# Mutational analysis of a minibinder against gamma-soluble NSF attachment protein

The target is gamma-soluble NSF attachment protein from Mesangiospermae.

Target sequence: MPDHQIAAMEPDPIAVGASSSPARASELYRECGRPQPASDALAKGASALEEKSPEEAIKMYDEACSVLEEDGKEQMAFDLYHAAAALYIKMVKYSDAGALFLRLGSAADKCNAINSQCKAYLSAIIIYLYTHDF

Starting binder sequence: GSDSFFISIAKMFYDKLKKKIKDKDDEDAEEKFESSIGDVFSEIKKAIRRELRRNGFSPGQIDQFISELNDHFSWLIDIIASAEEKKKKKK

Backbone model:
Amino acid sequence: MPDHQIAAMEPDPIAVGASSSPARASELYRECGRPQPASDALAKGASALEEKSPEEAIKMYDEACSVLEEDGKEQMAFDLYHAAAALYIKMVKYSDAGALFLRLGSAADKCNAINSQCKAYLSAIIIYLYTHDF
Amino acid sequence: GSDSFFISIAKMFYDKLKKKIKDKDDEDAEEKFESSIGDVFSEIKKAIRRELRRNGFSPGQIDQFISELNDHFSWLIDIIASAEEKKKKKK
């Protein structure tokens, strides 16, 4: 879902009364065979939860990534990987951030996205060296 | 494959940075660590340029590739620095 305009936006009819629940909206979109809006709903929900419930936000980012990957749209998930990794770093969970960057590198390899692959592997190394995980 | 290129670059980055970290037993080790990351990253970018040239990328493609790496590196370092600053305030 894009950023809603004040007067022009309506509750999402596909959500069927679940307009305030990104997870429920995502389930309804997936049941209707619409994985991209499902992922967008989860990502928006995750972003809103980062401050209040970072662990829930991480789970929602992970689900959003999975929805896109199952639909064969791995490259569309790259920004979600970065958002989730950034959140792990803010939580001072560096090991988890590093693992997520390695996951991103693998996904980028499948897409032949060499710039994203390079960024992911260098990022993982920076994180691991910063934590002294040697 | 492209995997061997990036594995080689990653290993080079790891080896160079590990070597510099080995000397961080003094009081300003954190500041030296951050400076060392920047220096090693500069060397790694030169290696990436060389390999992209060898694989037939144009100068413009290489410049864009490096520009995106610079943007990403700045983003990552800023997030880590902010997280470490908040960690210090909580202590």

All structures and binding outcomes here are predictions from modelled interfaces, not measurements.

## 1. p.Ala10Tyr

The binder mutation p.Ala10Tyr is expected to enhance affinity over the starting design. Ala10, in helix 1, only grazes target Ile125, whereas tyrosine hydrogen-bonds to target Gln117 and lies against Cys118, Tyr121 and Leu122. The ring probably fills space that a methyl group leaves empty. This mutant becomes the reference, the best design so far and the basis for further mutations.

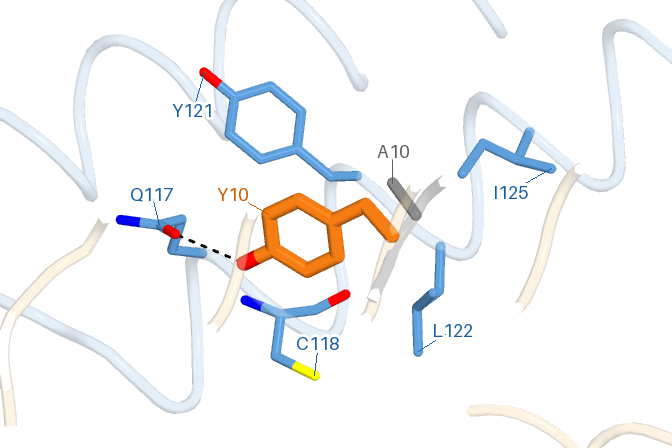
The p.Ala10Tyr site, with the old side chain in gray, the new one in orange, and target Gln117, Cys118, Tyr121, Leu122 and Ile125 in blue. Throughout, dashed lines are the polar contacts of just the one model drawn; a bond that most other predictions lack is treated as absent in the text.

## 2. p.Glu68Gly

With p.Glu68Gly, predicted affinity is essentially unchanged, and the reference stays. In helix 3, Glu68 touches target Asn115 and forms a salt bridge with Lys119, while glycine keeps only a marginal contact with that lysine. The salt bridge apparently adds little, as is common for ion pairs exposed to water.

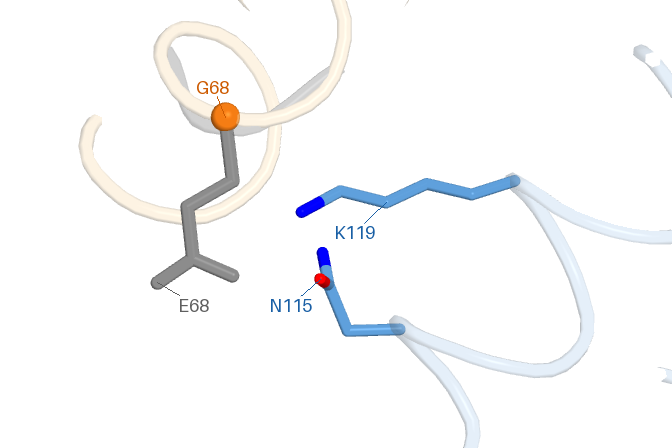
The p.Glu68Gly site with target Asn115 and Lys119.

## 3. p.Ile37Leu

The p.Ile37Leu mutant is predicted to bind about as tightly as the reference and is not retained. Both side chains reach from helix 2 to target Ile126, suggesting that either hydrophobic isomer serves here.

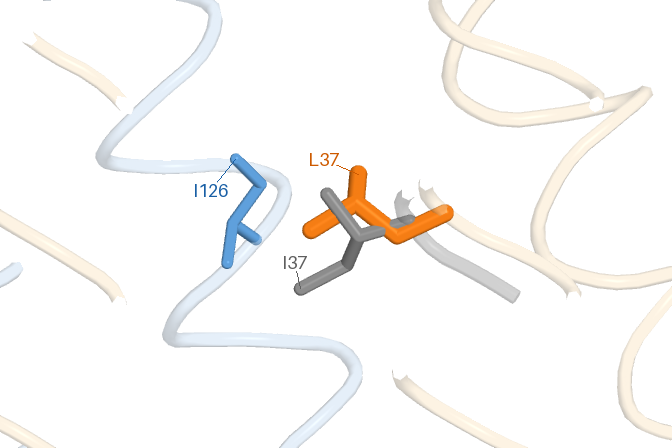
The p.Ile37Leu site beside target Ile126.

## 4. p.Ser2Met/p.Ile21Leu/p.Ala29Lys/p.His72Gln

This mutant is expected to be a stronger binder and becomes the reference, with all four mutations kept. Met2 reaches target Gln117, where serine had no steady partner, and Leu21 meets target Phe134 instead of Asp133. Lys29 preserves alanine's contact with Phe134 and adds a hydrogen bond to its backbone. Gln72 keeps histidine's interactions with target Lys119 and Ser123 and adds a hydrogen bond to His82. No single mutation can be credited.

Helix 1 contacts also rearrange: binder Tyr10 leaves target Gln117, now resting against Ile125 and Leu129 and hydrogen-bonding to His132.

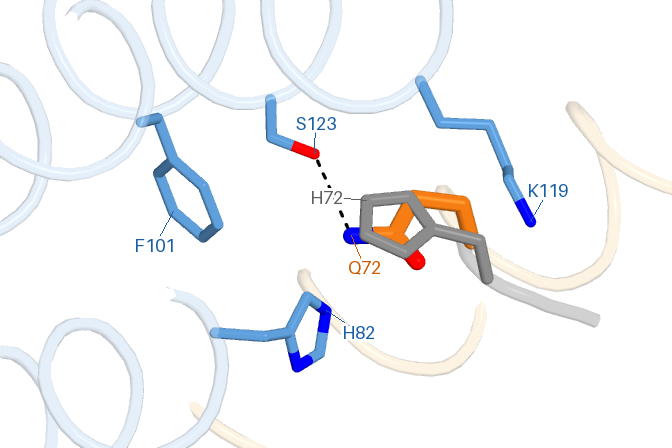
The p.His72Gln site with target His82, Phe101, Lys119 and Ser123.

## 5. p.Asp3Ala/p.Phe6Asn/p.Leu17Tyr/p.Gln72Pro

These mutations are expected to reduce affinity greatly and are discarded. Ala3 loses the hydrogen bond to target Tyr121, and Asn6 keeps Cys118 but not the ring's contacts with Tyr121 and Ile125. Tyr17 only brushes target Leu129, where leucine engaged both Leu129 and Phe134. Pro72 gives up the hydrogen bonds to target His82 and Ser123 and may distort helix 3. Any of these losses could contribute.

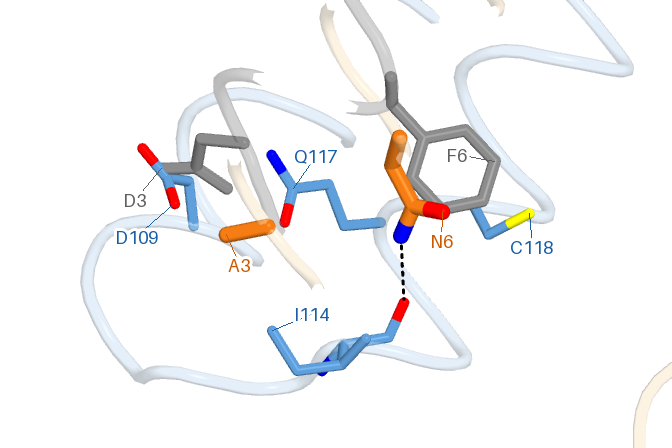
The p.Phe6Asn and p.Asp3Ala sites with target Asp109, Ile114, Gln117 and Cys118, the old binder superimposed on the new pose.

## 6. p.Gln72Ala

Predicted binding holds roughly steady with p.Gln72Ala, so the reference keeps glutamine. Alanine still touches target Lys119 but cannot hydrogen-bond to His82 or Ser123. Those bonds seem dispensable, or alanine's preference for helices offsets their loss.

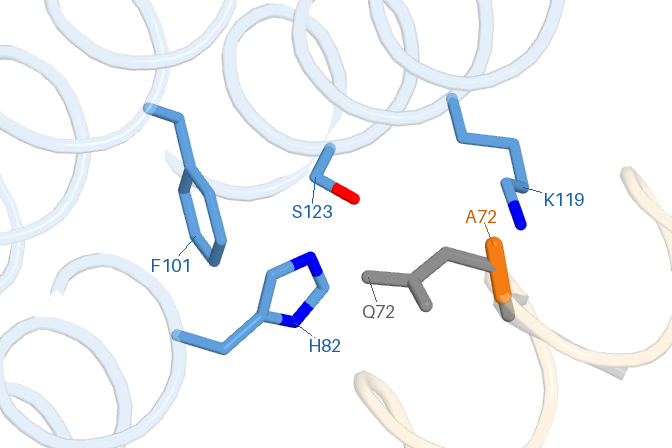
The p.Gln72Ala site with target His82, Phe101, Lys119 and Ser123.

## 7. p.Tyr10Phe/p.Leu17Ile/p.Phe65Leu/p.Ala83Asn

This combination is predicted to bind more weakly and is set aside. Phe10 lacks the hydroxyl that bonded to target His132, and Ile17 retains Leu129 but loses Phe134. Leu65 keeps phenylalanine's partners, target Asn115 and Cys118. Asn83 replaces a nonpolar contact with target Ile89 by hydrogen bonds to its backbone and to Tyr94. Losses along helix 1 may outweigh these new bonds, although the effects are not separated.

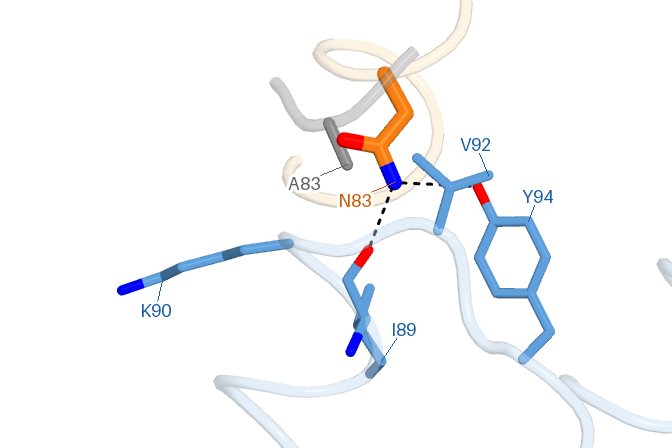
The p.Ala83Asn site with target Ile89, Lys90, Val92 and Tyr94.

## 8. p.Tyr14Gly

The p.Tyr14Gly mutant is expected to be a weaker binder, and tyrosine stays. Its ring covers target Leu129, His132 and Phe134, a surface glycine hardly reaches. Neighbouring binder Phe13 also loses its hydrophobic contacts. Both lost burial and a more flexible helix 1 are plausible causes.

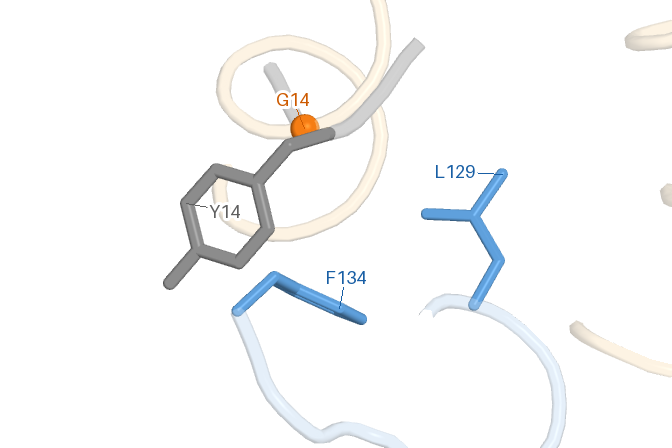
The p.Tyr14Gly site with target Leu129 and Phe134, the old binder superimposed on the new pose.

## 9. p.Leu17Phe/p.Phe41Gln/p.Leu69Tyr/p.Glu84Leu

This mutant is predicted to bind far more weakly and is dropped. In the reference, Leu17 meets target Leu129 and Phe134, Phe41 meets target Leu122, Leu69 meets target Lys119, and Glu84 hydrogen-bonds to target Tyr94. The mutant cannot be placed reliably, so its contacts offer no explanation. Chemically, Gln41 is less suited to a nonpolar partner, and the Leu84 side chain cannot hydrogen-bond.

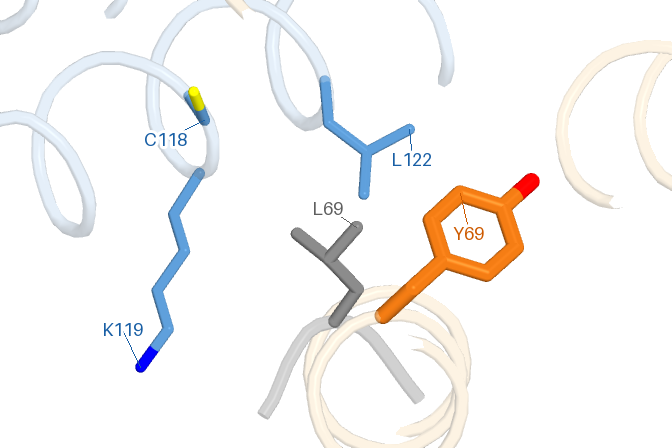
The p.Leu69Tyr site with target Cys118, Lys119 and Leu122.

## 10. p.Phe13Tyr/p.Leu17Val/p.Phe65Val/p.Leu69Ala

Together, these mutations are expected to reduce affinity, and none is kept. Phe13 spans target Ile125, Ile126 and Leu129, whereas the more polar Tyr13 only skims Leu129. Val17 loses target Phe134, as do binder Leu21 and Lys29. Val65 retains target Asn115 and Cys118, but Ala69 scarcely reaches Lys119. Thinner hydrophobic coverage is a likely shared cause.

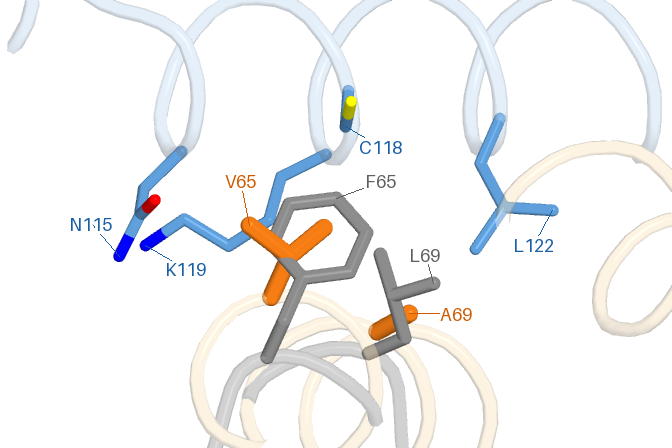
The p.Phe65Val and p.Leu69Ala sites with target Asn115, Cys118, Lys119 and Leu122.

## 11. p.Leu17Trp/p.Lys29Asn/p.Phe33His/p.Glu84Asp

A much weaker binder is expected from this set, leaving the reference unchanged. Trp17 trades target Phe134 for Ile125, Asn29 loses lysine's hold on Phe134, and His33 gives up target Tyr130 and Phe134. Asp84 keeps the hydrogen bond to target Tyr94 and adds one to Tyr130. The binder shifts position, perhaps because the cluster around Phe134 comes apart.

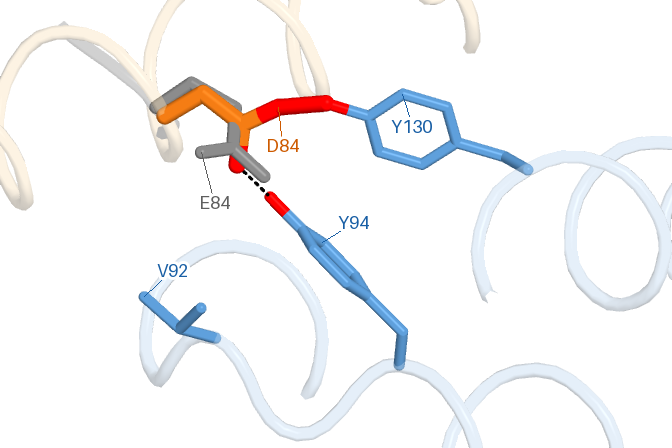
The p.Glu84Asp site with target Val92, Tyr94 and Tyr130.

## 12. p.Glu68Arg

The p.Glu68Arg mutation is expected to reduce affinity sharply and is not adopted. In this reference, Glu68 lies at the fringe of target Asn115 and Lys119. Arginine finds no stable partner, the binder moves, and its Met2 and Asp3 lose their contacts. Because glycine was tolerated in the earlier reference, repulsion from target Lys119 is a likelier cause than loss of the acid.

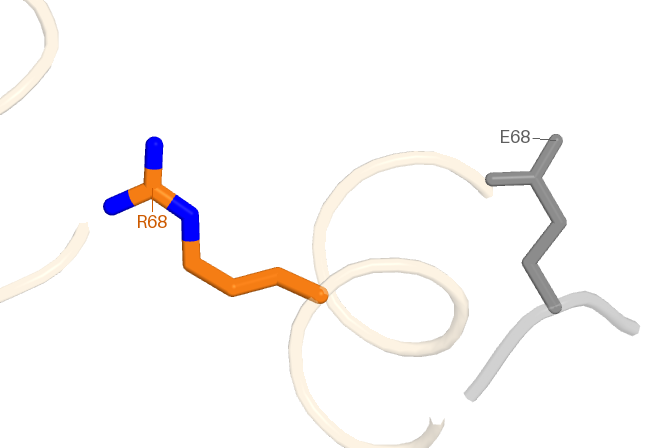
The p.Glu68Arg site, with the old binder superimposed on the new pose and no target residue near enough to draw.

## 13. p.Leu69Tyr

Alone, p.Leu69Tyr leaves predicted affinity about the same, and leucine is retained. Tyrosine keeps the contact with target Lys119, adds Cys118 and Leu122, and hydrogen-bonds to Asn115. However, binder Phe13 loses target Ile125, Ile126 and Leu129, which may cancel the gain. This mutation by itself therefore does not account for mutant 9.

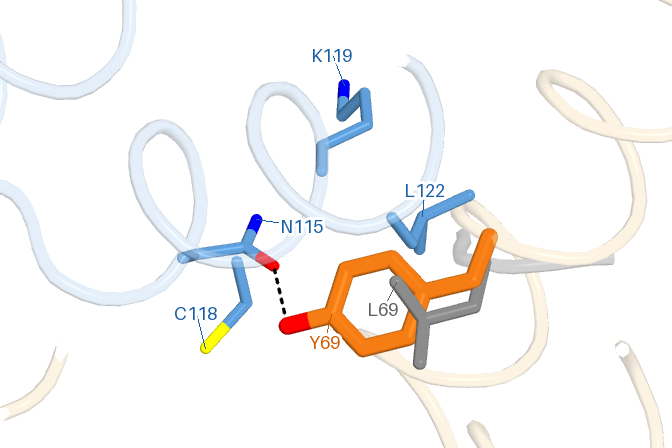
The p.Leu69Tyr site with target Asn115, Cys118, Lys119 and Leu122.

## 14. p.Phe6Val/p.Trp75Tyr/p.Leu76Tyr/p.Ile79Trp

This mutant is expected to be a far weaker binder and is discarded. In the reference, Phe6 lies against target Cys118, Tyr121 and Ile125, while binder Trp75, Leu76 and Ile79 cover a patch including target Ala86, Ile89, Phe101 and Ile126. No dependable bound arrangement emerges for the mutant. Crowding at positions 76 and 79 and lost bulk at 6 and 75 remain conjectures.

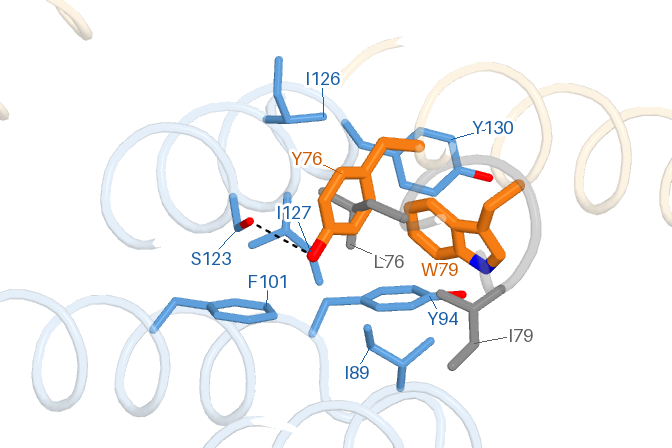
The p.Leu76Tyr and p.Ile79Trp sites with target Ile89, Tyr94, Phe101, Ser123, Ile126, Ile127 and Tyr130.

## 15. p.Tyr10Phe/p.Glu68Tyr/p.Gln72Glu/p.Leu76Ser

With these mutations, the design is predicted to bind much more weakly, and the reference stands. Phe10 loses target His132 and Leu129, Tyr68 settles against target Asn115, and Glu72 preserves glutamine's hydrogen bonds. Ser76 bonds to target Ser123 but loses leucine's contact with Phe101. A small polar residue in this hydrophobic patch is plausibly costly, though its effect is not isolated.

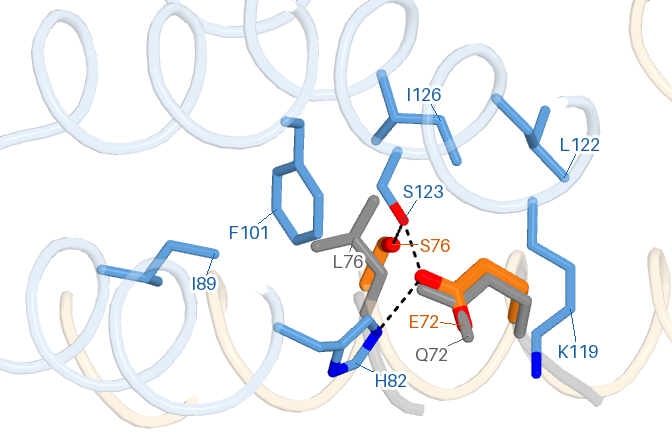
The p.Gln72Glu and p.Leu76Ser sites with target His82, Ile89, Phe101, Lys119, Leu122, Ser123 and Ile126.

## 16. p.Phe13Trp

Weaker binding is predicted for p.Phe13Trp, which is not kept. Tryptophan retains target Leu129 but loses Ile125 and Ile126, and binder Lys29 and Phe33 no longer rest against target Phe134. The larger ring probably fits this aliphatic surface less well than phenylalanine.

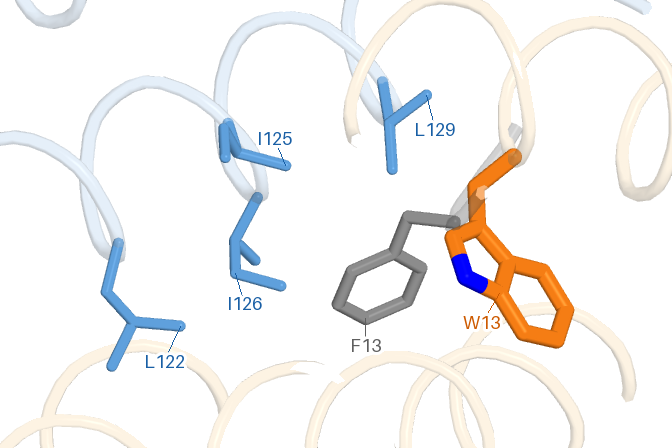
The p.Phe13Trp site with target Leu122, Ile125, Ile126 and Leu129.

## 17. p.Lys18Met/p.Ile37Leu/p.Glu68Leu/p.Ile77Trp

This set is expected to reduce affinity substantially and is dropped. Met18 loses target Phe134, as do binder Leu17 and Leu21. Leu37 leaves target Tyr130, Trp77 maintains isoleucine's contact with it, and Leu68 gains target Asn115. Since p.Ile37Leu was neutral in an earlier reference, the loosened hold on Phe134 is a more plausible contributor.

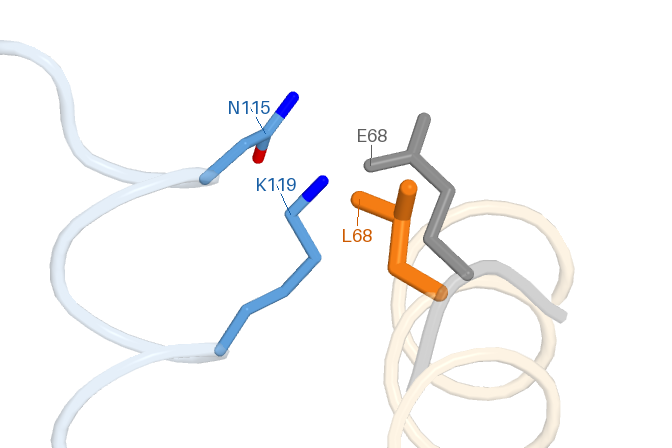
The p.Glu68Leu site with target Asn115 and Lys119.

## 18. p.Lys18Ile

The p.Lys18Ile mutant is predicted to bind far more weakly, so lysine stays. Lys18 lies along target Phe134, whereas isoleucine makes no lasting contact. Binder Lys29 also loses its packing with Phe134, and Ile37 and Ile77 lose target Tyr130. Lysine's long, flexible chain and terminal charge may suit this aromatic partner; uncharged methionine also lost the contact in mutant 17.

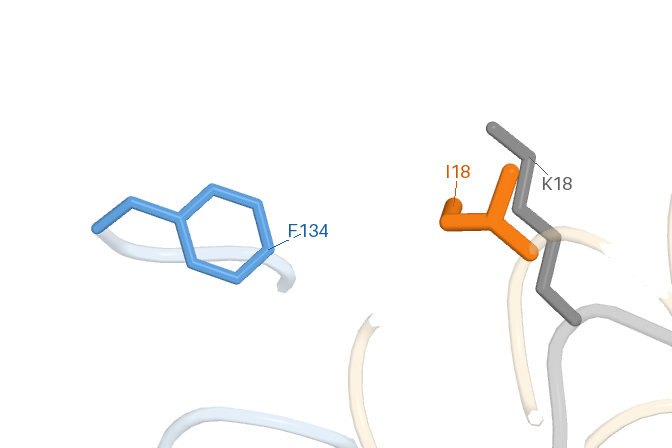
The p.Lys18Ile site beside target Phe134.

## Final design and target preferences

The best design is mutant 4, which carries p.Ser2Met/p.Ala10Tyr/p.Ile21Leu/p.Ala29Lys/p.His72Gln. It is predicted to bind far more tightly than the starting design, and its interface is modelled with confidence.

Final binder sequence: GMDSFFISIYKMFYDKLKKKLKDKDDEDKEEKFESSIGDVFSEIKKAIRRELRRNGFSPGQIDQFISELNDQFSWLIDIIASAEEKKKKKK

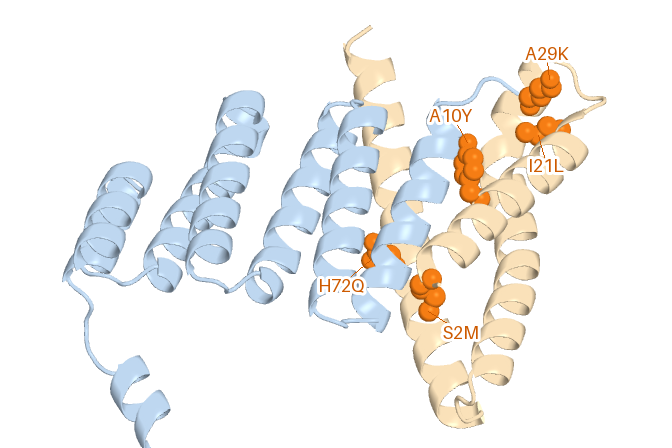
The final complex, with the target in pale blue, the binder in pale orange, and side chains that differ from the start as orange spheres.

The predictions favor broad hydrophobic coverage of the target helix from Cys118 to Tyr130 and of the following loop. Single mutations support binder Tyr10 over alanine, Phe13 over tryptophan, Tyr14 over glycine and Lys18 over isoleucine. Binder Tyr14, Leu17, Lys18, Leu21, Lys29 and Phe33 surround target Phe134, and losses there repeatedly accompany weaker predicted binding.

On helix 3, the favored design places nonpolar Trp75, Leu76 and Ile79 over the patch around target Ala86 and Phe101, with Glu84 hydrogen-bonding to target Tyr94. Support for these binder residues, and for aromatic Phe6 and Phe41, comes only from contacts and combined mutations. Leu37, Gly68, Tyr69 and Ala72 are each tolerated in the binder without benefit.

The predictions disfavor arginine at binder position 68 and, less certainly, proline at 72 or a small polar or bulky residue at 76. Overall, they favor preserving the close fit around target Ile125, Ile126, Leu129 and Phe134 over adding hydrogen bonds elsewhere.